# Shaping a nanobody against glutaredoxin

The starting design is a nanobody whose three binding loops, CDR1 to CDR3, lie across a largely helical face of its target, glutaredoxin. All structures here are computed, as is every judgment that a change helps, harms or leaves binding alone.

Target: MSFLRTASKTDIKSNDVVLFMKGTPDAPMCGFSRATVQIMQVQGVDFDTKVNAYNVLEDPELRESIKEYSEWPTIPQVYIKGEFIGGCDILLNMHQSGDLEDLLVKNEIIPPEAEEEK

Starting nanobody: QVQLQESGGGLVQAGGSLRLSCTASGRTDSIILMGWFRQAPGKEREFVATVIWSTGLTDYADSVKGRFTISRDNAKNTVYLQMNSLKPEDTAVYYCAATLKYDYDDDDDGYYWGQGTQVTVSS

Predicted starting complex, target first:
């Protein structure tokens, strides 16, 4: 029985964006992780202040346990405000539909475009 | 199920320019990104540049920023690498790469690869 460690569960629940990926945001090591980072960057997500990224290639136990936790079989995995959003394909679809921008604005991760909102 | 065909490699003097092309065929409706990697003899394959297919967002290795430009033509399923101010250190086999939707994580790097094209920069 493989369980996600308590520290990782705490990080997921207490941070704005948590990203489990192959490589790092500065040096992604797979095409899916690279695309996911670039999609979040184009949306205006500040990786220095809003994102906790985990390189699963350095932590095989985390790599397998996060898949059990999310019930999602692939890397990358994106969590926003404690909720599992999806991997690369889901984020790309949400980006193209505008749903990703709406979600990021709703959760105060990026500012509303062109206007102040409350 | 996707095929990548590179062209445009060759021999060039330092300070010169080359333009690489890579045309995708097959499952081109599933492309997430395309890009270029390179491998010099005795070294690991390294990232050069990518473009996200749907957005046009680009990314570059630090060693090529300002000298190389990646671009795409979605209608032709083709990615280009304009290489300017070439240095002997740019000598490598350049590989076209593509990432497609719906691939699963099975310990691979999530890329389909072309056969490579040689770029040689003489001093």
């Amino acid at each position: 029985m493989s369980f996600l460690r308590t520290a990782s569960k705490t990080d997921i629940k207490s941070n704005d964006v948590v990203l489990f990926m192959k490589g790092t945001p500065d040096a992604p090591m797979c095409g899916f992780s690279r695309a996911t980072v670039q999609i979040m960057q184009v949306q205006g997500v500040d990786f220095d202040t809003k994102v906790n990224a985990y390189n699963v290639l350095e932590d095989p136990e985390l790599r397998e346990s996060i898949k059990e936790y999310s019930e999602w079989p692939t890397i990358p995995q994106v969590y926003i405000k404690g909720e599992f959003i999806g991997g690369c394909d889901i984020l790309l679809n949400m980006h193209q539909s505008g749903d990703l921008e709406d979600l990021l604005v709703k959760n105060e991760i990026i500012p509303p475009e062109a206007e102040e909102e409350k | 199920q996707v095929q990548l065909q590179e062209s445009g490699g060759g021999l060039v003097q330092a300070g010169g320019s080359l333009r690489l092309s890579c045309t995708a065929s097959g499952r081109t409706d599933s492309i997430i990104l395309m890009g270029w990697f390179r491998q010099a003899p005795g070294k690991e394959r390294e990232f050069v540049a990518t473009v996200i297919w749907s957005t046009g967002l680009t990314d570059y290795a630090d060693s090529v920023k300002g000298r190389f430009t990646i671009s795409r033509d979605n209608a032709k399923n083709t990615v280009y690498l304009q290489m300017n101010s070439l240095k002997p250190e740019d000598t490598a086999v350049y590989y076209c790469a593509a990432t497609l939707k719906y691939d699963y994580d099975d310990d691979d790097d999530g890329y389909y690869w072309g056969q490579g094209t040689q770029v040689t920069v003489s001093s």

Residues are numbered sequentially along each chain, not by an antibody scheme. In CDR1, Ile32 rests on target Phe32 and Cys88. CDR2 covers target Gln38 and Val42, while framework Phe47 meets target Arg34. CDR3 reaches target Lys22, Cys30 to Phe32, and Thr74.

Substitutions are always in the binder. Each variant is built on and compared with the running best, initially this design.

## Variant 1

Problem: In CDR3, Asp103 touches target Phe32, Tyr104 touches Thr74, and Tyr111 covers Cys30 and Gly31. What do Asp103Arg, Tyr104Trp and Tyr111Ile do?

Solution: The variant scores far below the start. Arg103 approaches the like-charged target Lys22, Trp104 finds no steady partner, and Ile111 loses target Gly31. Repulsion and lost packing may both contribute.

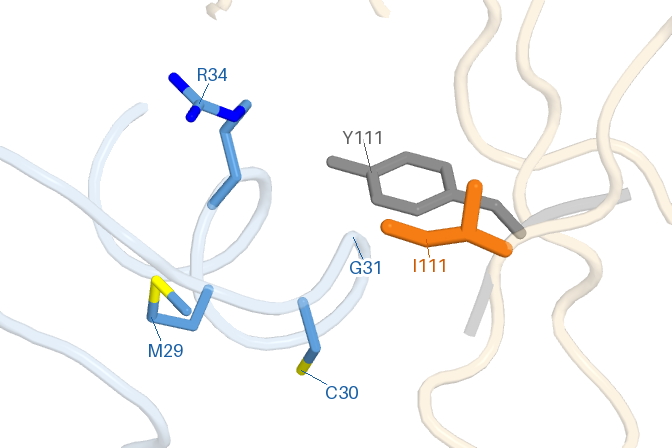
Tyr111Ile near target Cys30 and Gly31, with the old side chain gray, the new one orange and target residues blue. Here and below, any dashes link polar atoms that lie close in one sampled model; the description keeps to bonds found in a majority of the models.

## Variant 2

Problem: Ile52 in CDR2 lies against target Gln38, and Tyr111 against Cys30 and Gly31. How do Ile52Gln and Tyr111His fare?

Solution: Predicted binding is far weaker, and the nanobody cannot be placed reliably. Making two packing residues more polar may be the cause.

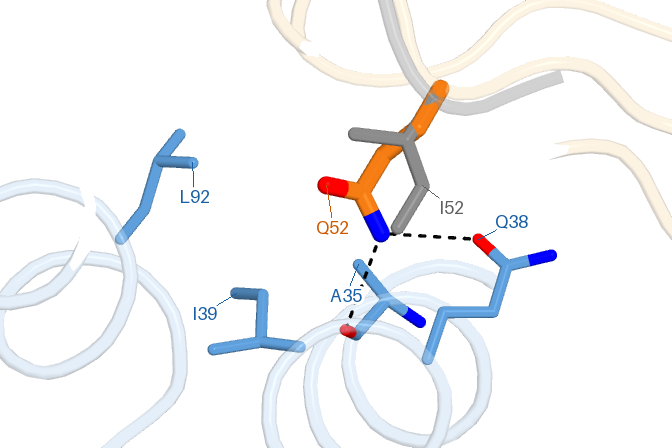
Ile52Gln beside target Gln38 and Ile39.

## Variant 3

Problem: In CDR3, Thr99 sits on target Gly31 and Phe32, while Tyr102 grazes Asp89. What follows from Thr99Val and Tyr102Arg?

Solution: The score is about level, so neither is kept. Val99, shaped like threonine, holds the same contacts. Arg102 reaches target Phe32 and Thr74 and hydrogen-bonds to the Ile75 backbone, but binder Tyr104 loses Thr74, perhaps cancelling the gain.

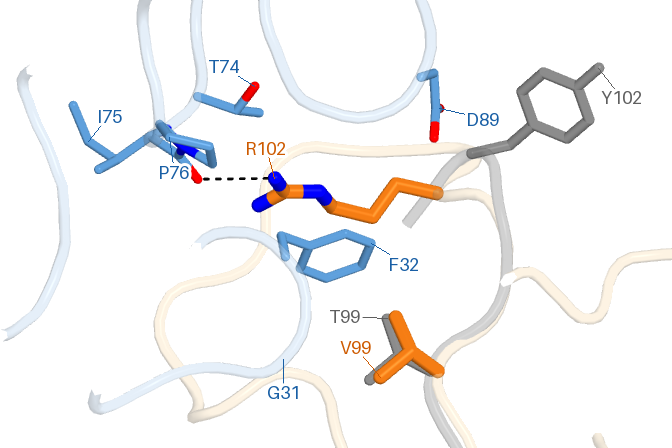
Tyr102Arg and Thr99Val around target Gly31, Phe32, Thr74 and Ile75.

## Variant 4

Problem: Leu33 in CDR1 brushes target Gly31, and Asp105 in CDR3 brushes Lys22. What happens with Leu33Tyr and Asp105Arg?

Solution: This pair scores far below the running best, with no dependable binding position. The ring may crowd the interface, or the arginine may repel target Lys22.

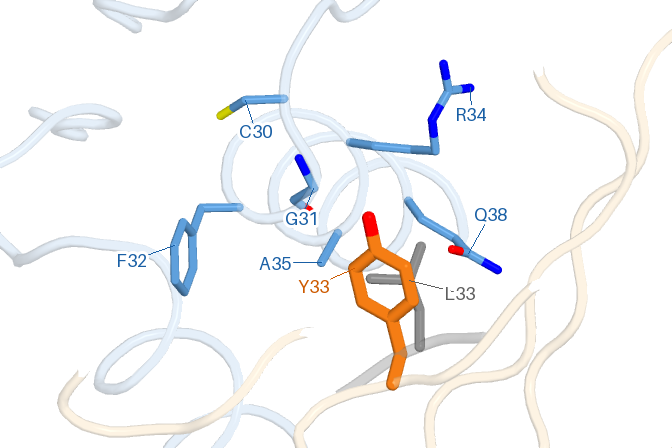
Leu33Tyr near target Gly31, Arg34 and Ala35.

## Variant 5

Problem: Ser54 in CDR2 lightly touches target Leu92 and Gln96, and Thr99 covers Gly31 and Phe32. Where do Ser54Ala and Thr99Val lead?

Solution: The variant is predicted to bind more weakly. Val99 again preserves its contacts, while Ala54 only grazes target Gln96. Losing serine's hydroxyl beside that amide is a possible, unisolated cause.

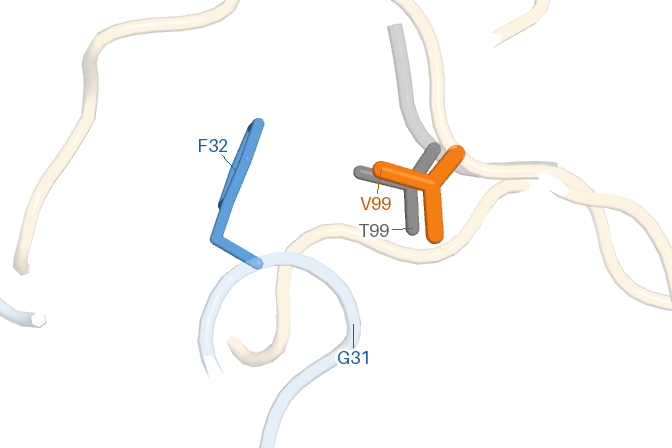
Thr99Val against target Gly31 and Phe32.

## Variant 6

Problem: In CDR3, the backbone of Asp108 hydrogen-bonds to target Lys22, and that of Asp109 to the Gly31 backbone. What about Asp108Phe and Asp109Tyr?

Solution: Predicted binding hardly changes, and the start stands. Phe108 loses its bond. Tyr109 keeps its own, which needs no particular side chain, and adds packing on target Met29, Cys30 and Leu57. The effects may offset each other.

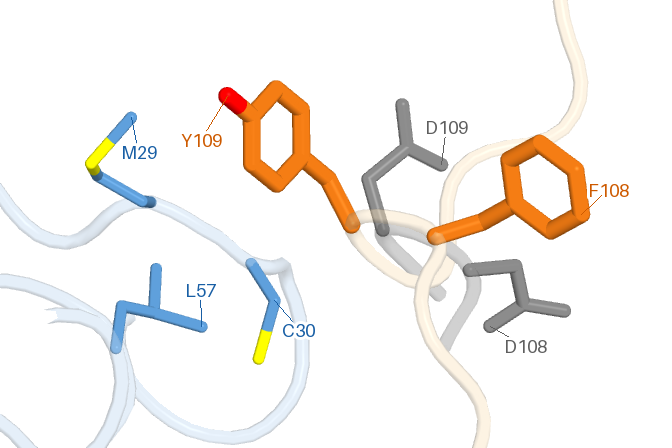
Asp109Tyr and Asp108Phe with target Met29, Cys30 and Leu57.

## Variant 7

Problem: Leu57 in CDR2 leans on target Gln38 and Val42, while Lys101 in CDR3 just reaches Asp89 and Asn93. What do Leu57Ser and Lys101Arg bring?

Solution: Tighter binding is predicted, making this the running best. Ser57 hydrogen-bonds to target Gln38 through both backbone and side chain. Arg101 lies on target Leu92 and bonds to Asn93. Both plausibly help by giving target amides polar partners.

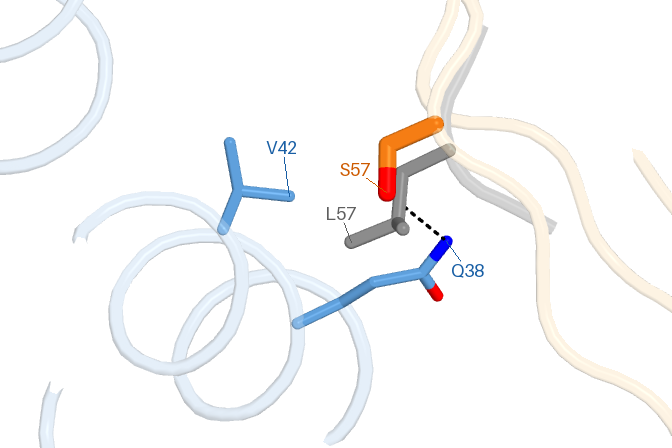
Leu57Ser beside target Gln38 and Val42.

## Variant 8

Problem: Leu33 now rests on target Arg34, and Asp103 skims Phe32. How does the interface take Leu33Phe and Asp103Glu?

Solution: It scores below the running best. Glu103 remains peripheral. Phe33 meets target Gly31 and Ala35, but binder Ile32 loses Cys88, suggesting that a rigid ring displaces its neighbour.

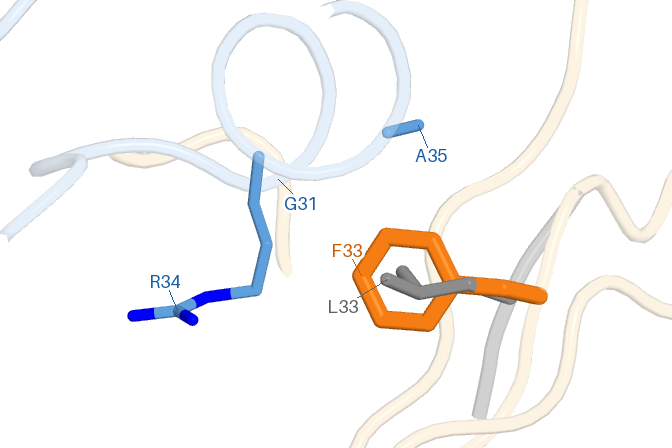
Leu33Phe among target Gly31, Arg34 and Ala35.

## Variant 9

Problem: Arg101 engages target Leu92 and Asn93, while Asp107 in CDR3 grazes Arg63. What is the effect of Arg101Leu and Asp107Asn?

Solution: Predicted binding weakens. Leu101 touches target Asp89 but cannot hydrogen-bond through its side chain, which probably matters on this polar patch. Asn107 merely brushes target Lys22, and binder Ile32 loses Cys88.

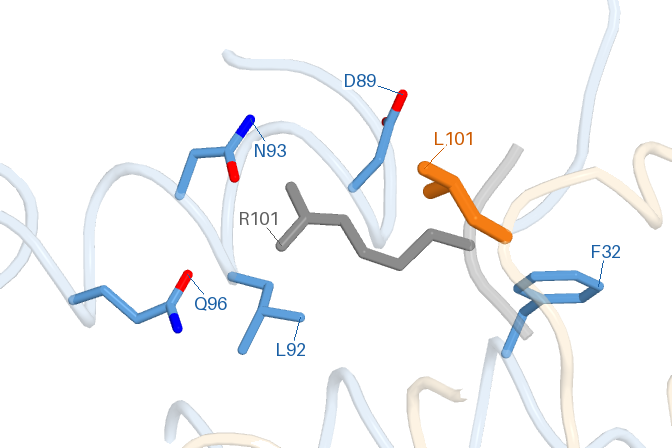
Arg101Leu near target Asp89, Leu92 and Asn93.

## Variant 10

Problem: Ile32 contacts target Phe32, Cys88 and Leu92, and Tyr102's backbone bonds to Asp89. What comes of Ile32Leu and Tyr102Gly?

Solution: The variant roughly ties and is not kept. Leu32 trades target Leu92 for Ala35, and Gly102 has no steady contact. Binder Asp108 loses its bond to Lys22, but Tyr104 gains target Phe32, possibly compensating.

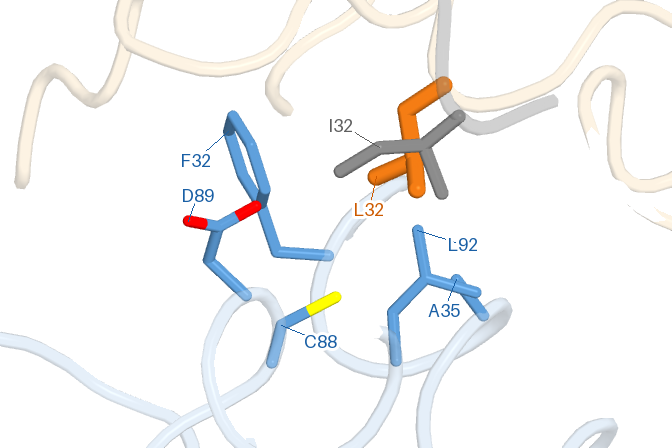
Ile32Leu among target Phe32, Ala35, Cys88 and Leu92.

## Variant 11

Problem: In CDR2, Val51 skims target Gln38 and Ile52 meets Ala35 and Gln38; Thr99 covers Gly31 and Phe32. How do Val51His, Ile52Ser and Thr99Tyr perform?

Solution: They score far below the running best, leaving the complex's arrangement uncertain. Serine may sacrifice packing, or tyrosine may overfill a close fit, but the three effects cannot be separated.

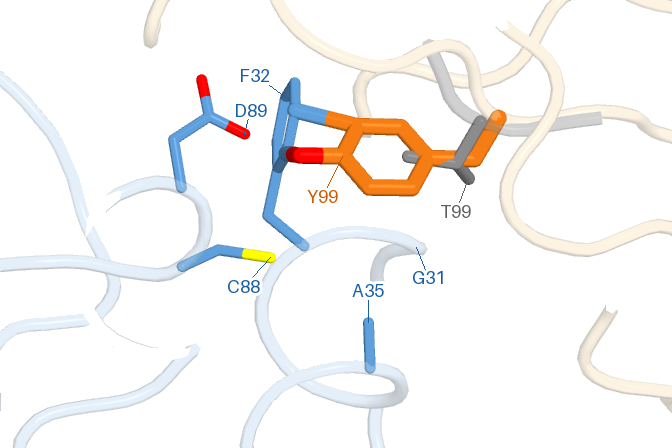
Thr99Tyr near target Gly31 and Phe32.

## Variant 12

Problem: Ile32 meets target Phe32, Cys88 and Leu92; Thr55 in CDR2 meets His95; Thr99 meets Gly31 and Phe32. What do Ile32Leu, Thr55Ile and Thr99Val yield?

Solution: The variant is predicted to bind more tightly, and all three carry forward. Leu32 and Val99 retain their partners, while Ile55 spans target His95 and Gln96. Binder Arg101 gains a salt bridge and a hydrogen bond with target Asp89. Added nonpolar surface and this charge pairing may share the credit.

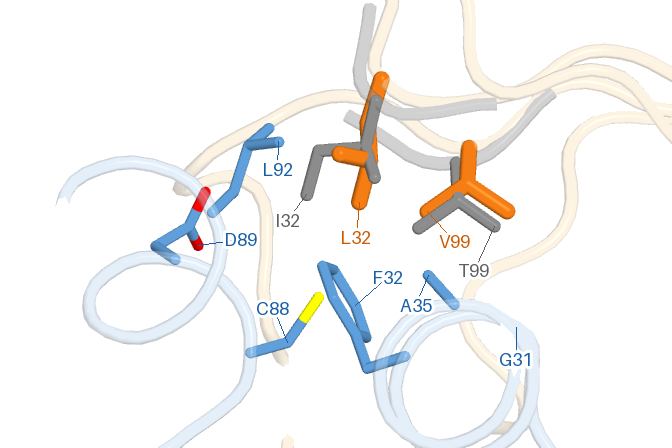
Ile32Leu and Thr99Val around target Gly31, Phe32, Cys88 and Leu92.

## Variant 13

Problem: Ile52 rests on target Gln38, to which Ser57 makes two hydrogen bonds. What results from Ile52Glu and Ser57Arg?

Solution: Predicted binding falls sharply. Glu52 makes only glancing contact, and Arg57 leaves target Gln38 for Gln41 and Val42. Binder Ser54 and Ile55 both lose target Gln96. These charged side chains seem to unseat CDR2.

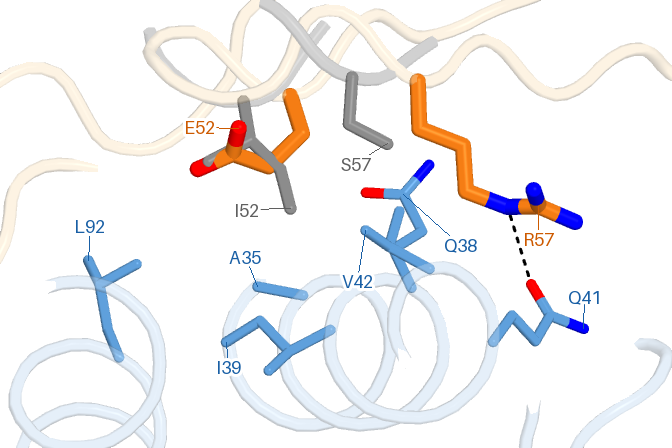
Ser57Arg and Ile52Glu near target Gln38, Gln41 and Val42.

## Variant 14

Problem: Tyr102 engages target Asp89, Asp103 grazes Phe32, and Asp106 in CDR3 forms salt bridges with Lys22, Arg63 and Lys67. What do Tyr102Glu, Asp103Met and Asp106Gln change?

Solution: The score drops far below the running best. Glu102 leaves target Asp89 for Phe32, Met103 barely reaches the target, and Gln106 keeps only its backbone bonds. Binder Asp105 takes over the salt bridges, but Arg101, Tyr104 and Asp108 each lose a contact, suggesting a broader CDR3 disturbance.

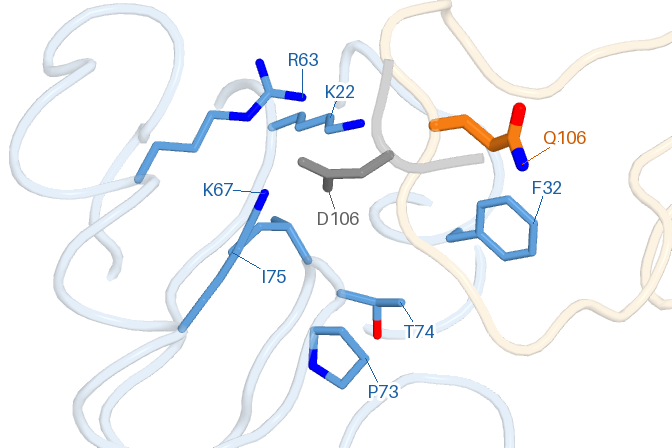
Asp106Gln near target Lys22, Arg63 and Lys67.

## Variant 15

Problem: Leu33 now touches target Ala35, and Asp59 in CDR2 touches Gln38. How do Leu33Met and Asp59Asn compare?

Solution: This variant scores above the running best and replaces it. Met33 spreads over target Gly31, Arg34 and Ala35, while Asn59 stays on Gln38. Flexible methionine may fit where rings did not, though removing aspartate's charge could also help.

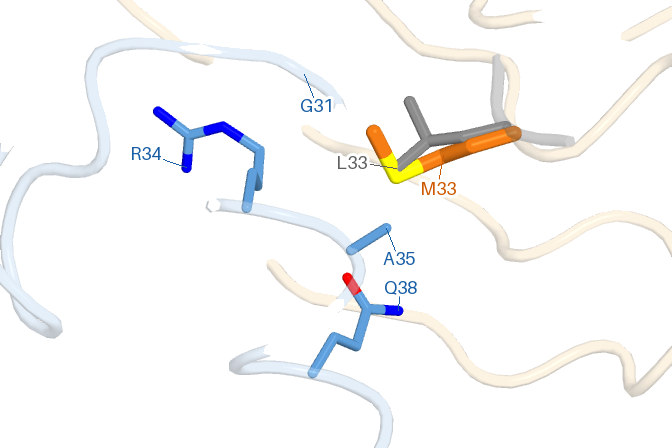
Leu33Met against target Gly31, Arg34 and Ala35.

## Variant 16

Problem: Asp106 pairs with target Lys22, Arg63 and Lys67, near the like-charged Glu64, and Asp107 grazes Arg63. What follows Asp106Asn and Asp107Thr?

Solution: Predicted binding is about the same, and neither is kept. Both new residues lack steady contact, although binder Tyr104 gains a bond to target Asp89. The contacts do not readily explain the tie; the salt bridges may be worth less than they appear.

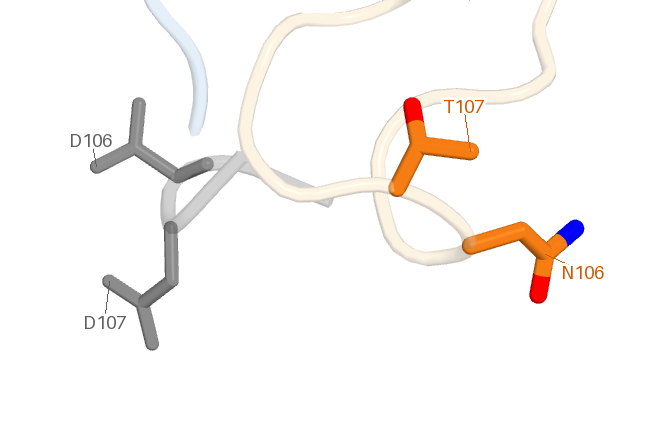
Asp106Asn and Asp107Thr, with the old binder laid onto the new pose and no target residue near enough to draw.

## What this target wants

Variant 15 is the overall best, scoring far above the start with a confidently modelled interface. It carries Ile32Leu, Leu33Met, Thr55Ile, Leu57Ser, Asp59Asn, Thr99Val and Lys101Arg.

Final nanobody: QVQLQESGGGLVQAGGSLRLSCTASGRTDSILMMGWFRQAPGKEREFVATVIWSIGSTNYADSVKGRFTISRDNAKNTVYLQMNSLKPEDTAVYYCAAVLRYDYDDDDDGYYWGQGTQVTVSS

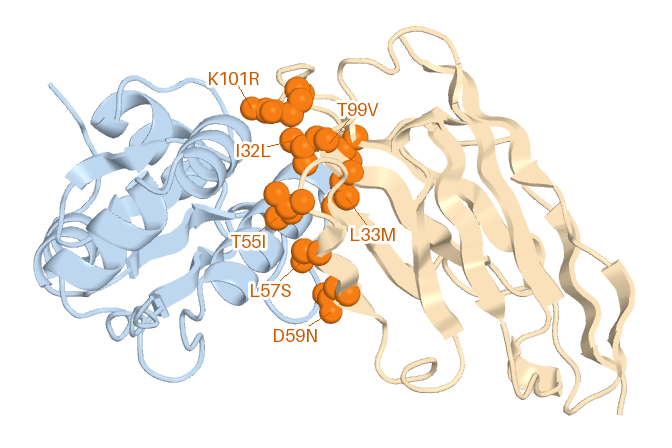
The final complex, with the target pale blue, the binder pale orange and side chains differing from the start as orange spheres.

The predictions favor modest nonpolar side chains at binder positions 32, 33 and 99, covering target Gly31, Phe32, Ala35 and Cys88, with Tyr111 over target Cys30. Around target Gln38, they favor Ile52 for packing and small hydrogen-bonding residues, Thr50 and Ser57. Along the target helix from Asp89 to Gln96, they favor Arg101 for charge pairing, Ser54 for hydrogen bonding and Ile55 for packing. Binder Asp106 complements the target's basic patch but appears dispensable.

Since substitutions always came in groups, individual verdicts remain inferences. The predictions argue against rings at binder positions 33 and 99, polar replacements for Ile52, leucine at 101, and positive charge near target Lys22.